The target is a bacterial 8-oxo-dGTP diphosphatase.

Target sequence: MSSSLPTITVVAGLIRQADHWLVCQRRRDAAFALKWEFPGGKVKPGEALQDSLRRELHEELGIDTDIGPERYRTRHHYPEQYTVELIFFDVMVFRGAPQNHVFEQIRWVPLSVLPTLDFLEGDAELIAFLGTAQEPQPSHE

Starting nanobody, numbered sequentially along the chain: QLQLVESGGGLVQAGGSMRLSCAASRNIAYSSVGWHRQAPGKQRELVAKIDASGTYYADSVKGRFTISRDNTKNTVYLQMNSLKVEDTAVYYCAAELPYAKETYWGQGTQVTVSS

Co-folded model of the target and the binder:
Amino acid sequence: MSSSLPTITVVAGLIRQADHWLVCQRRRDAAFALKWEFPGGKVKPGEALQDSLRRELHEELGIDTDIGPERYRTRHHYPEQYTVELIFFDVMVFRGAPQNHVFEQIRWVPLSVLPTLDFLEGDAELIAFLGTAQEPQPSHE
Amino acid sequence: QLQLVESGGGLVQAGGSMRLSCAASRNIAYSSVGWHRQAPGKQRELVAKIDASGTYYADSVKGRFTISRDNTKNTVYLQMNSLKVEDTAVYYCAAELPYAKETYWGQGTQVTVSS
């Protein structure tokens, strides 16, 4: 009996302009139809995390990106199936306008809207984290 | 490795009913599980799907086909009623993992609807 299940690494971009985040909705004919996600995908063998994310964002949105620092990392366990390691990078610098190549829709939304959207359950920790960490830099005057 | 085994296919007269089963080698409760079919000379098409988003049915089968899941048996079913000759195809079970977007396919089961 195997005691280990596979762990798959997925990178995603927290693409941001001002206080708005780019979020993407899965197509109605796709797995987990109409669920919302941050754009990204599975890391290929031998590919650096930032390179994987840059490639995925170009493929999905048609933009060239400078990948910023890792903002959040979590593991989500699907009992008796697998574990996904979700790694989220800030993306504040990009060239081009995002184009919807693969989604039902893409939207720029403020932080207050994120918890109202129907994300995959593994994103819940990130969204809660953004709610607590999305404070403006303290400005004590 | 996740394995999917379809069963329940065969020959049936138009207007009849048939139930397909997809037995998984391990837990698929968190997967997107779908039935696809491929008729001769046509591309494989999604027929029905069940996952955390709910159920999906292709327009051609709405009201006639029902997908359901029994997680205690790691099994997904396709109940096919009011079968038409146009439903003749090889039916494939597929499971897709959340986030990873990897799809695991069964071997397929033939459904033949005679007039």
């Amino acid at each position: 009996m195997s005691s280990s299940l596979p762990t798959i690494t997925v990178v995603a971009g927290l693409i941001r302009q001002a206080d708005h985040w780019l979020v993407c909705q899965r197509r109605r004919d796709a797995a987990f139809a109409l669920k919302w996600e941050f754009p990204g995908g599975k890391v290929k063998p031998g590919e650096a995390l930032q390179d994987s994310l840059r490639r995925e964002l170009h493929e999905e949105l048609g933009i060239d990106t400078d990948i910023g620092p890792e903002r959040y990392r979590t593991r989500h366990h699907y009992p008796e199936q697998y574990t996904v390691e979700l790694i989220f990078f800030d993306v504040m610098v990009f060239r081009g306008a995002p184009q919807n190549h693969v989604f039902e829709q893409i939207r720029w939304v403020p932080l207050s809207v994120l918890p109202t959207l129907d994300f995959l359950e593994g994103d819940a920790e990130l969204i809660a984290f953004l709610g607590t960490a999305q404070e403006p830099q303290p400005s004590h005057e | 490795q996740l394995q999917l085994v379809e069963s329940g296919g065969g020959l049936v007269q138009a207007g009849g009913s048939m139930r397909l089963s997809c037995a998984a080698s391990r837990n698929i409760a968190y997967s997107s599980v779908g039935w696809h079919r491929q008729a001769p000379g046509k591309q494989r098409e999604l027929v029905a799907k069940i996952d955390a988003s709910g159920t999906y049915y292709a327009d051609s089968v709405k009201g006639r086909f029902t997908i359901s899941r029994d997680n205690t048996k790691n099994t997904v079913y396709l109940q096919m009623n009011s079968l038409k000759v146009e439903d003749t195809a090889v039916y494939y079970c597929a499971a897709e993992l959340p986030y990873a977007k990897e799809t695991y396919w069964g071997q397929g089961t033939q459904v033949t609807v005679s007039s």

All structures and binding outcomes described here are computed by a model, and none has been measured.

Trial 1. What happens when the binder takes A29H in CDR1 and P98F in CDR3?

Result: Predicted affinity is far lower, and the starting design remains the parent. Binder Pro98 nestles against target Phe32, Tyr78 and Tyr82, with its backbone hydrogen-bonded to Tyr82, while binder Ala29 only grazes target Gln81. The model cannot place the variant reliably. Phenylalanine may crowd this aromatic cluster or loosen a loop that proline holds in shape, though A29H could also contribute.

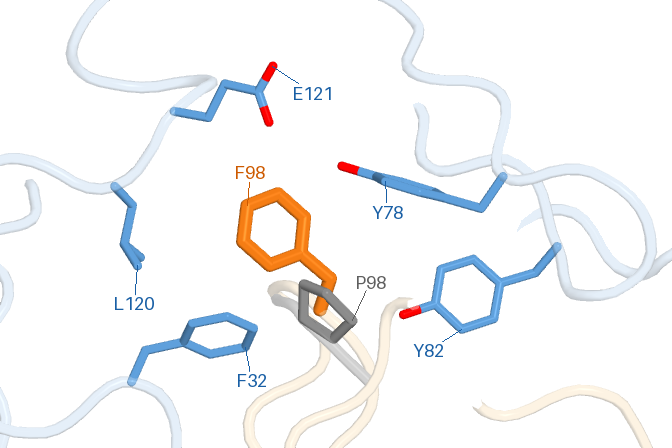
P98F is shown with the old side chain in gray, the new one in orange and target residues, including Phe32, Tyr78 and Tyr82, in blue. Throughout, dashed lines are the polar contacts of just the one model drawn; the text counts only contacts that most of the models share.

Trial 2. How does the binder fare with A29G in CDR1 and E96R in CDR3?

Result: It is much less likely to bind, by the model. In the parent, binder Glu96 rests against target Ala31, and binder Ala29 makes little contact. The variant has no dependable docking arrangement. Reversing the charge near target Arg26 could be unfavorable, and glycine could make CDR1 too flexible.

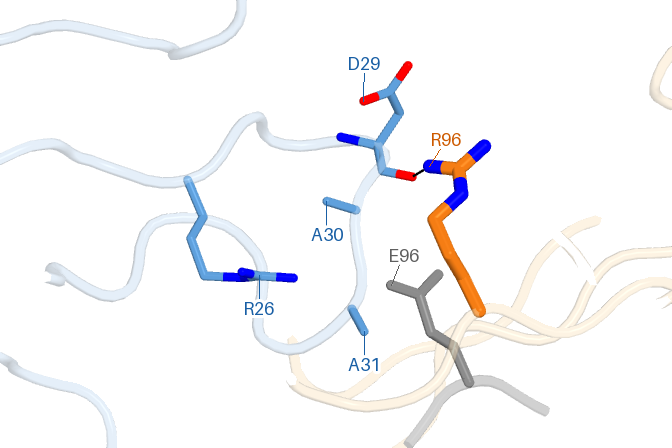
E96R is shown with target Arg26, Asp29, Ala30 and Ala31.

Trial 3. What comes of S32A in CDR1 together with K49N and D51L in CDR2?

Result: The variant ranks lower, so the parent stays. Binder Ala32 keeps serine's contacts with target Ala31 and Phe32. In CDR2, however, the shorter Asn49 loses lysine's hydrogen bond to the backbone of target Ala30. Binder Leu51 touches target Phe32 and Lys35 but cannot replace aspartate's hydrogen bond to the Phe32 backbone. CDR1 also loses hydrogen bonds to target Pro79 and Gln81, so the cost may be spread over several sites.

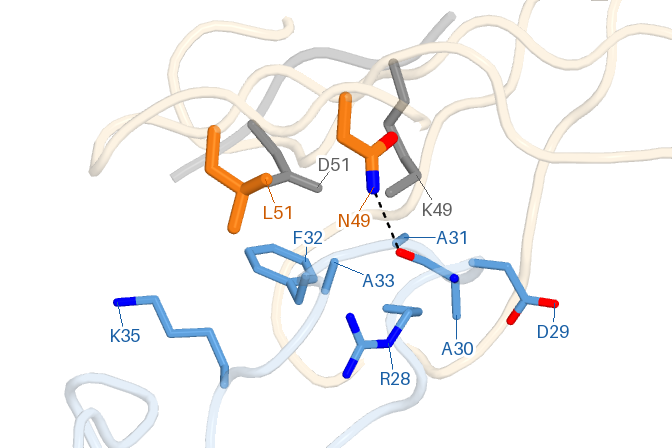
K49N and D51L appear beside target Arg28 through Ala33 and Lys35.

Trial 4. What do the CDR3 edits L97I and Y99G do?

Result: They leave predicted affinity far lower. Binder Tyr99 lies against target Val10, Val84, Leu86 and Leu120 and hydrogen-bonds to target Gly122 and Asp123, while binder Leu97 leans on target Tyr82. No convincing complex emerges for the variant. Glycine would leave that largely hydrophobic pocket empty, a plausible cause, although the altered branching at binder position 97 may matter too.

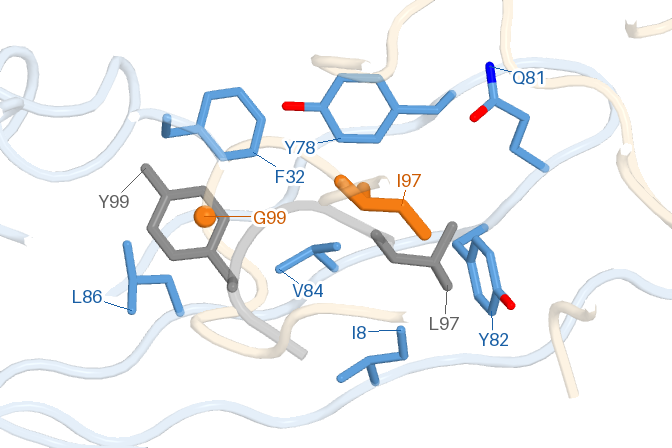
Y99G and L97I are drawn with target residues including Tyr82, Val84 and Leu86.

Trial 5. What if the binder carries R26Y in CDR1 and Y99K in CDR3?

Result: This design ranks lower than the parent. Binder Lys99 keeps much of tyrosine's hydrophobic contact and forms salt bridges with target Glu37 and Asp123, so the pocket appears to accept a positive charge. In CDR1, Tyr26 makes no lasting contact where arginine brushed the target, and neighboring Asn27 loses its hold on target Pro79, Glu80 and Gln81. Those losses may outweigh the new salt bridges.

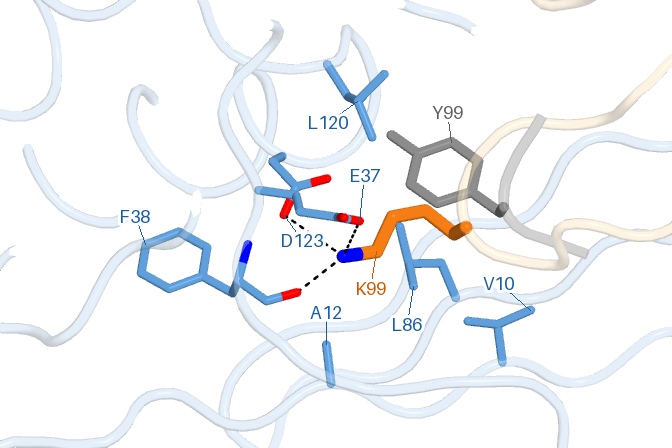
Y99K is shown among target Val10, Glu37, Phe38, Leu86, Leu120 and Asp123.

Trial 6. How do A52S in CDR2 and Y99R in CDR3 affect the binder?

Result: Predicted affinity is higher, and this variant becomes the parent. Binder Arg99 retains contact with target Val84, Leu86 and Leu120, forms a salt bridge with target Asp123 and hydrogen-bonds to the backbone of target Glu121. A long hydrocarbon stem with a positive tip seems suited to a pocket that is both greasy and acidic. Binder Ser52 touches target Phe32 less than alanine did, while binder Tyr56 and Ala100 gain contacts with target Asp29 and Tyr82, respectively. Neither edit can be credited alone.

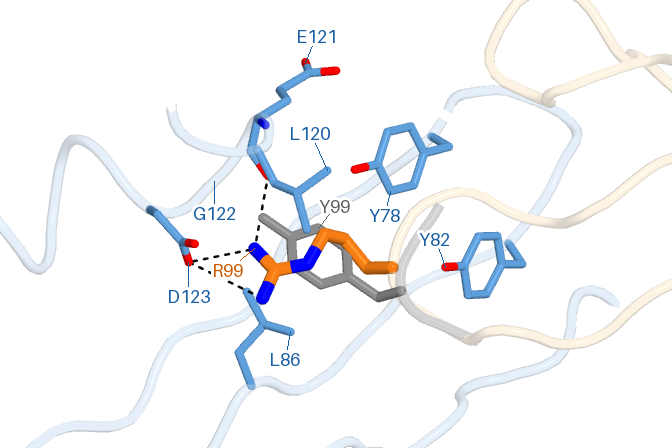
Y99R is shown with target residues including Leu86, Leu120, Glu121 and Asp123.

Trial 7. Where do S32P in CDR1 and R99G in CDR3 leave the design?

Result: By the model, it is far less likely to bind, and neither edit is kept. Glycine removes the side chain that fills the pocket and pairs with target Asp123. Proline may also distort the backbone where binder Ser32 meets target Ala31 and Phe32. Both explanations rest on the parent's structure, since the variant's placement is uncertain.

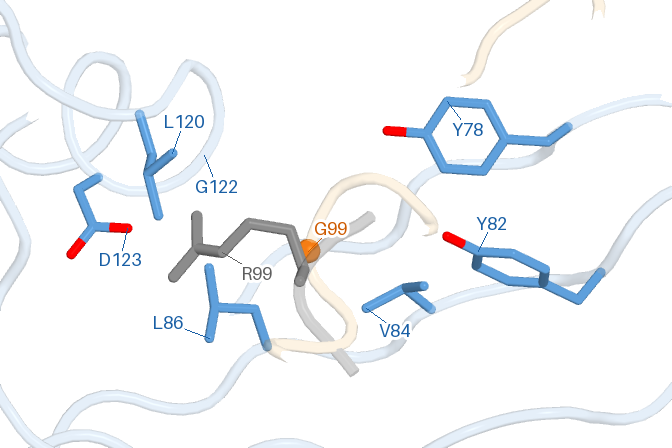
R99G is drawn with target residues including Val84, Leu86, Leu120 and Asp123.

Trial 8. What follows from S32F, S53W and L97W, one edit in each CDR?

Result: The design ranks far lower. In the parent, binder Ser32 and Ser53 both touch target Phe32, with Ser53 hydrogen-bonded to the backbone of target Ala33, and binder Leu97 meets target Tyr82. The model finds no trustworthy fit for the variant, possibly because these close-fitting sites lack room for large rings.

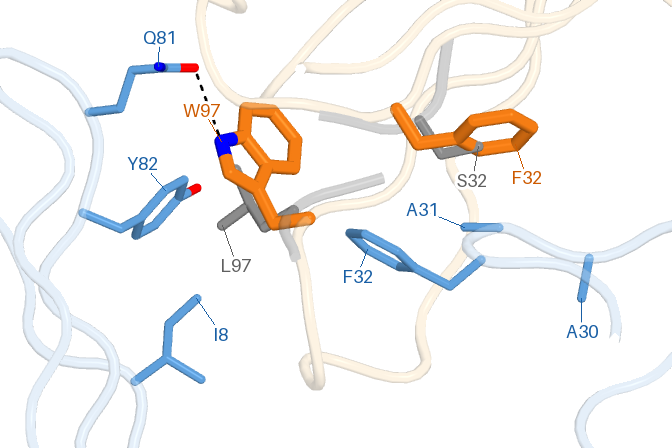
L97W and S32F appear with target residues including Ala31, Phe32 and Tyr82.

Trial 9. What is the effect of R26G and Y30L, both in CDR1?

Result: Predicted affinity is lower, and the parent is retained. Binder Tyr30 spans target Tyr78, Pro79 and Gln81, whereas leucine reaches only Tyr78. Binder Gly26 gives up arginine's contact with target Leu5. The binder shifts, gaining some contacts elsewhere, but its Asn27 and Ser31 lose hydrogen bonds to target Pro79 and Gln81. A broad ring at binder position 30 may help keep CDR1 seated.

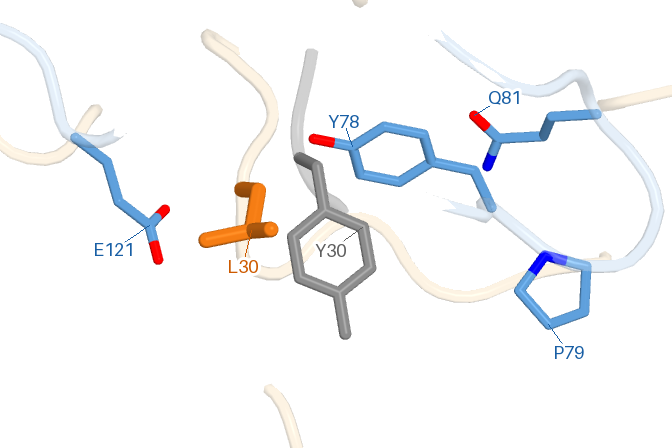
Y30L is shown beside target Tyr78, Pro79, Gln81 and Glu121.

Trial 10. How does the design respond to K49M in CDR2 and A100P in CDR3?

Result: It is more likely to bind, by the model, and both edits pass into the new parent. Binder Met49 still lies against target Ala30 and Ala31 without lysine's hydrogen bond, suggesting that reach matters more here than that bond. Binder Pro100 keeps alanine's contact with target Ile8 and trades target Tyr82 for Val10 and Lys42. The backbone of binder Pro98 switches its hydrogen bond from target Tyr82 to target Arg26. Prolines flanking binder Arg99 may steady the loop, but either edit could supply the gain.

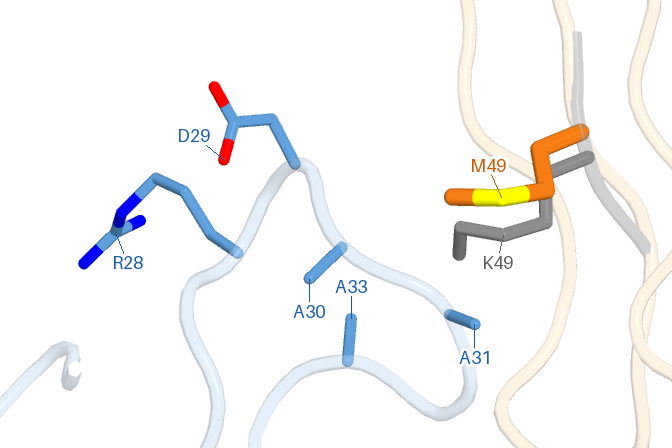
K49M is drawn with target Arg28, Asp29, Ala30, Ala31 and Ala33.

Trial 11. What happens with Y30R in CDR1 and S53D in CDR2?

Result: The pair ranks far lower than the parent. Binder position 30 loses the ring that covers target Tyr78, Pro79 and Gln81. Binder position 53 gains a negative charge where serine hydrogen-bonds to the backbone of target Ala33. Charges may be costly to bury at these sites, but the modelled complex is too uncertain to show new contacts.

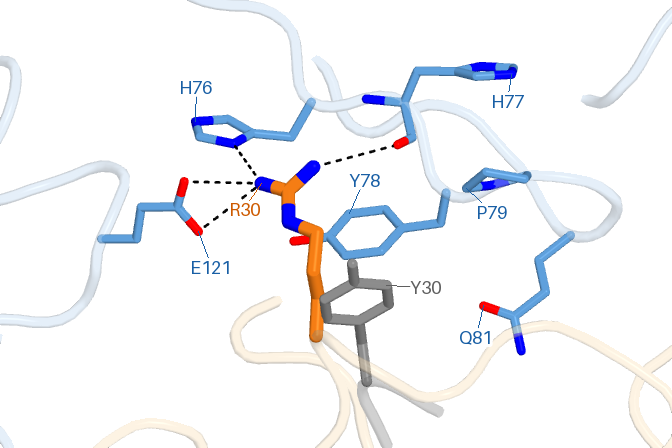
Y30R appears with target His76, His77, Tyr78, Pro79, Gln81 and Glu121.

Trial 12. What do D51N and S53N in CDR2 do alongside P98D in CDR3?

Result: Predicted affinity is much lower. The parent's Asp51 and Ser53 hydrogen-bond to the target backbone at Phe32 and Ala33, and its Pro98 sits among the target's aromatic rings. The variant cannot be positioned with confidence. Aspartate offers those rings neither proline's nonpolar surface nor its rigidity, and the asparagines may disturb the CDR2 hydrogen bonds.

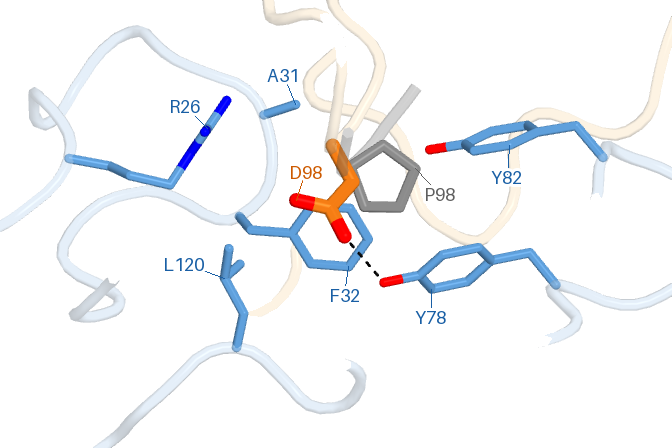
P98D is shown with target residues including Arg26, Phe32, Tyr78 and Tyr82.

Trial 13. How does Y30R fare when paired with I28V, also in CDR1?

Result: The variant is less likely to bind, by the model, and is set aside. Binder Arg30 still touches target Tyr78, and it exchanges tyrosine's contacts with target Pro79 and Gln81 for hydrogen bonds to target His76 and His77 and a salt bridge with target Glu121. Binder Val28 loses isoleucine's faint contact with target Gln81, and binder Asn27 and Ala29 also lose contacts with that residue. The new polar bonds apparently do not repay a looser hold on this target loop.

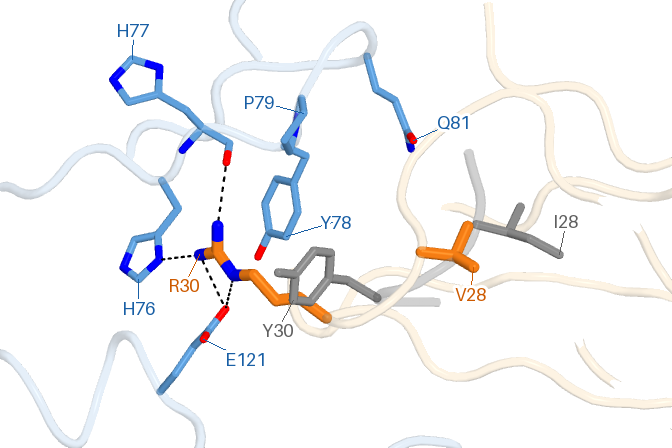
Y30R and I28V are drawn with target His76 through Pro79, Gln81 and Glu121.

Trial 14. What comes of I28T in CDR1 with L97Y and P98W in CDR3?

Result: This combination ranks far lower. Binder Thr28, like isoleucine, only skims target Gln81, and binder Tyr97 keeps target Tyr82 while adding Ile8. Binder Trp98 retains target Tyr78 and reaches Val84 and Gly122, but gives up proline's contacts with target Phe32, Tyr82 and Arg26. Next door, binder Arg99 loses its contact with target Leu120 and its backbone hydrogen bond to target Tyr82. The larger rings may unsettle CDR3, even though CDR1 gains backbone hydrogen bonds.

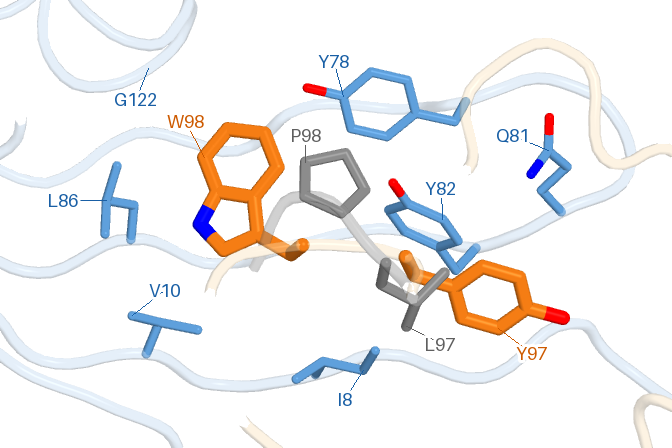
P98W and L97Y appear with target residues including Ile8, Tyr78, Tyr82 and Gly122.

Trial 15. What if the binder takes S52I in CDR2 and R99W in CDR3?

Result: Its predicted affinity is far lower, so the parent stands. In this parent, binder Arg99 forms salt bridges with target Glu37 and Asp123 and lies along target Val10, Leu86 and Leu120. Tryptophan cannot pair with those charges and may be too wide. Isoleucine adds bulk where binder Ser52 lightly brushes target Phe32 and Lys35. With no reliable structure for the variant, the cause remains open.

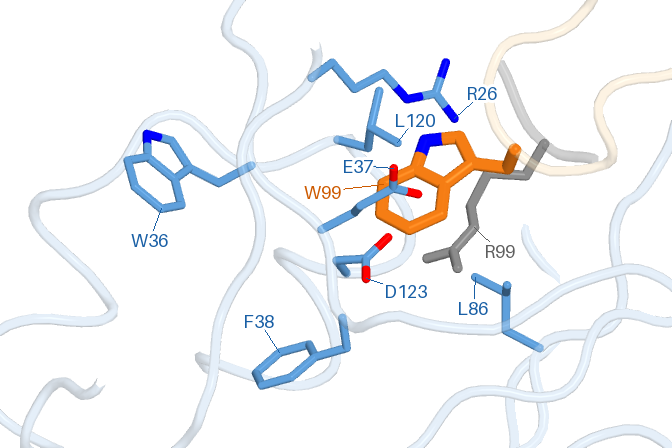
R99W, laid onto the parent's pose, is shown with target residues including Glu37, Leu86, Leu120 and Asp123.

Trial 16. What is the effect of the CDR1 edits Y30F, S31N and V33L?

Result: The variant ranks higher and becomes the parent. Binder Phe30 keeps a ring against target Tyr78 and Pro79, though it loses tyrosine's contacts with target Gln81. Binder Asn31 preserves serine's hydrogen bond to that glutamine, and binder Leu33, like valine, has no persistent target contact. Binder Arg26 now meets target Glu80, and the backbone of binder Asn27 hydrogen-bonds to target Glu80 and Gln81, while some other contacts lapse. CDR1 may be better seated, but the contacts do not single out an edit.

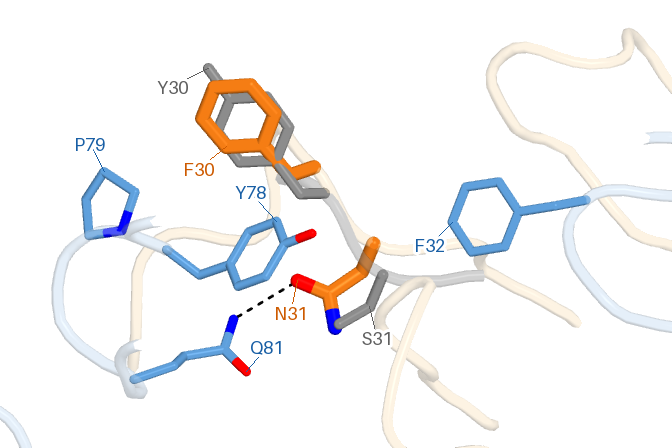
Y30F and S31N are drawn with target Phe32, Tyr78, Pro79 and Gln81.

Trial 17. How do S32F in CDR1 and E96W in CDR3 affect the design?

Result: They make it much less likely to bind, by the model, and are not carried forward. Binder Ser32 and Glu96 both sit against target Ala31, and Ser32 also touches target Phe32. The model settles on no clear binding position for the variant. Bulky rings probably crowd a target loop that the binder already approaches closely.

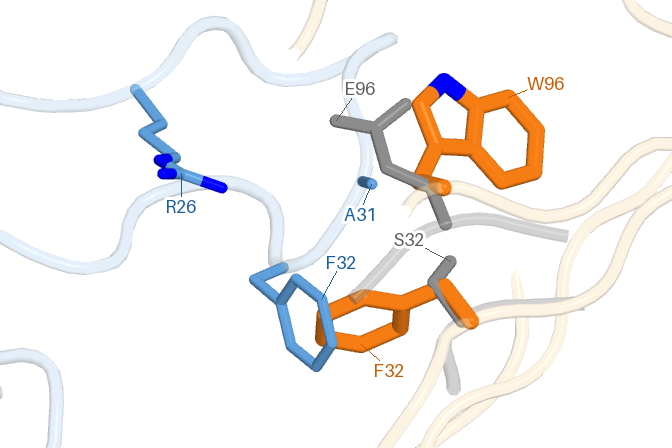
S32F and E96W, laid onto the parent's pose, are shown with target Arg26, Ala31 and Phe32.

The best design overall comes from trial 16 and ranks far higher than the starting nanobody. It carries Y30F, S31N, V33L, K49M, A52S, Y99R and A100P.

Final sequence: QLQLVESGGGLVQAGGSMRLSCAASRNIAFNSLGWHRQAPGKQRELVAMIDSSGTYYADSVKGRFTISRDNTKNTVYLQMNSLKVEDTAVYYCAAELPRPKETYWGQGTQVTVSS

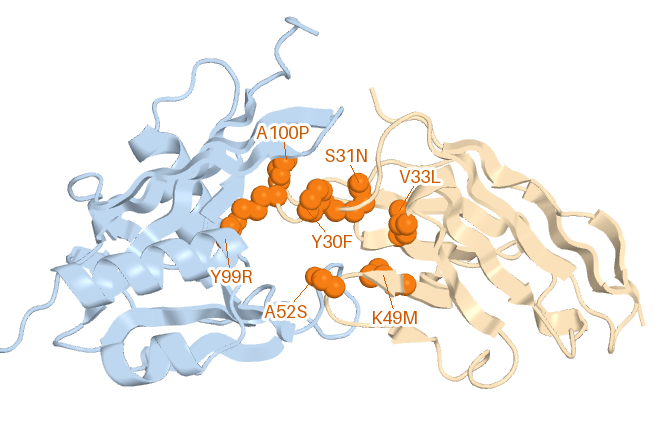
The whole final complex shows the target in pale blue and the binder in pale orange, with side chains that differ from the start as orange spheres.

Against this target, the predictions favor a CDR3 that combines hydrophobic fit with matched charges. Arginine at binder position 99 lies against target Val10 and Leu86 and pairs with target Glu37 and Asp123. Compact prolines flank it, binder Pro98 against target Phe32 and Tyr78, and binder Pro100 against target Ile8, Lys42 and Tyr82. Binder Lys101 and Glu102, never edited, add salt bridges to target Glu37 and Lys42, respectively.

In CDR1, the favored designs have an aromatic ring at position 30 for target Tyr78 and Pro79, a small polar residue at 31 for target Gln81, and binder Asn27 close to the same loop. Around target Ala30 to Ala33, they keep binder Ser32, Ser53, Asp51 and Glu96, with a long side chain such as methionine at binder position 49.

The predictions disfavor designs that replace binder Pro98, put glycine or tryptophan at 99, swap the ring at 30 for leucine or arginine, or add bulk at 32, 53, 96 or 97. New salt bridges do not ensure a higher rank when CDR1 loses its contacts. Because every trial combines edits, these preferences are inferences from recurring patterns rather than isolated effects.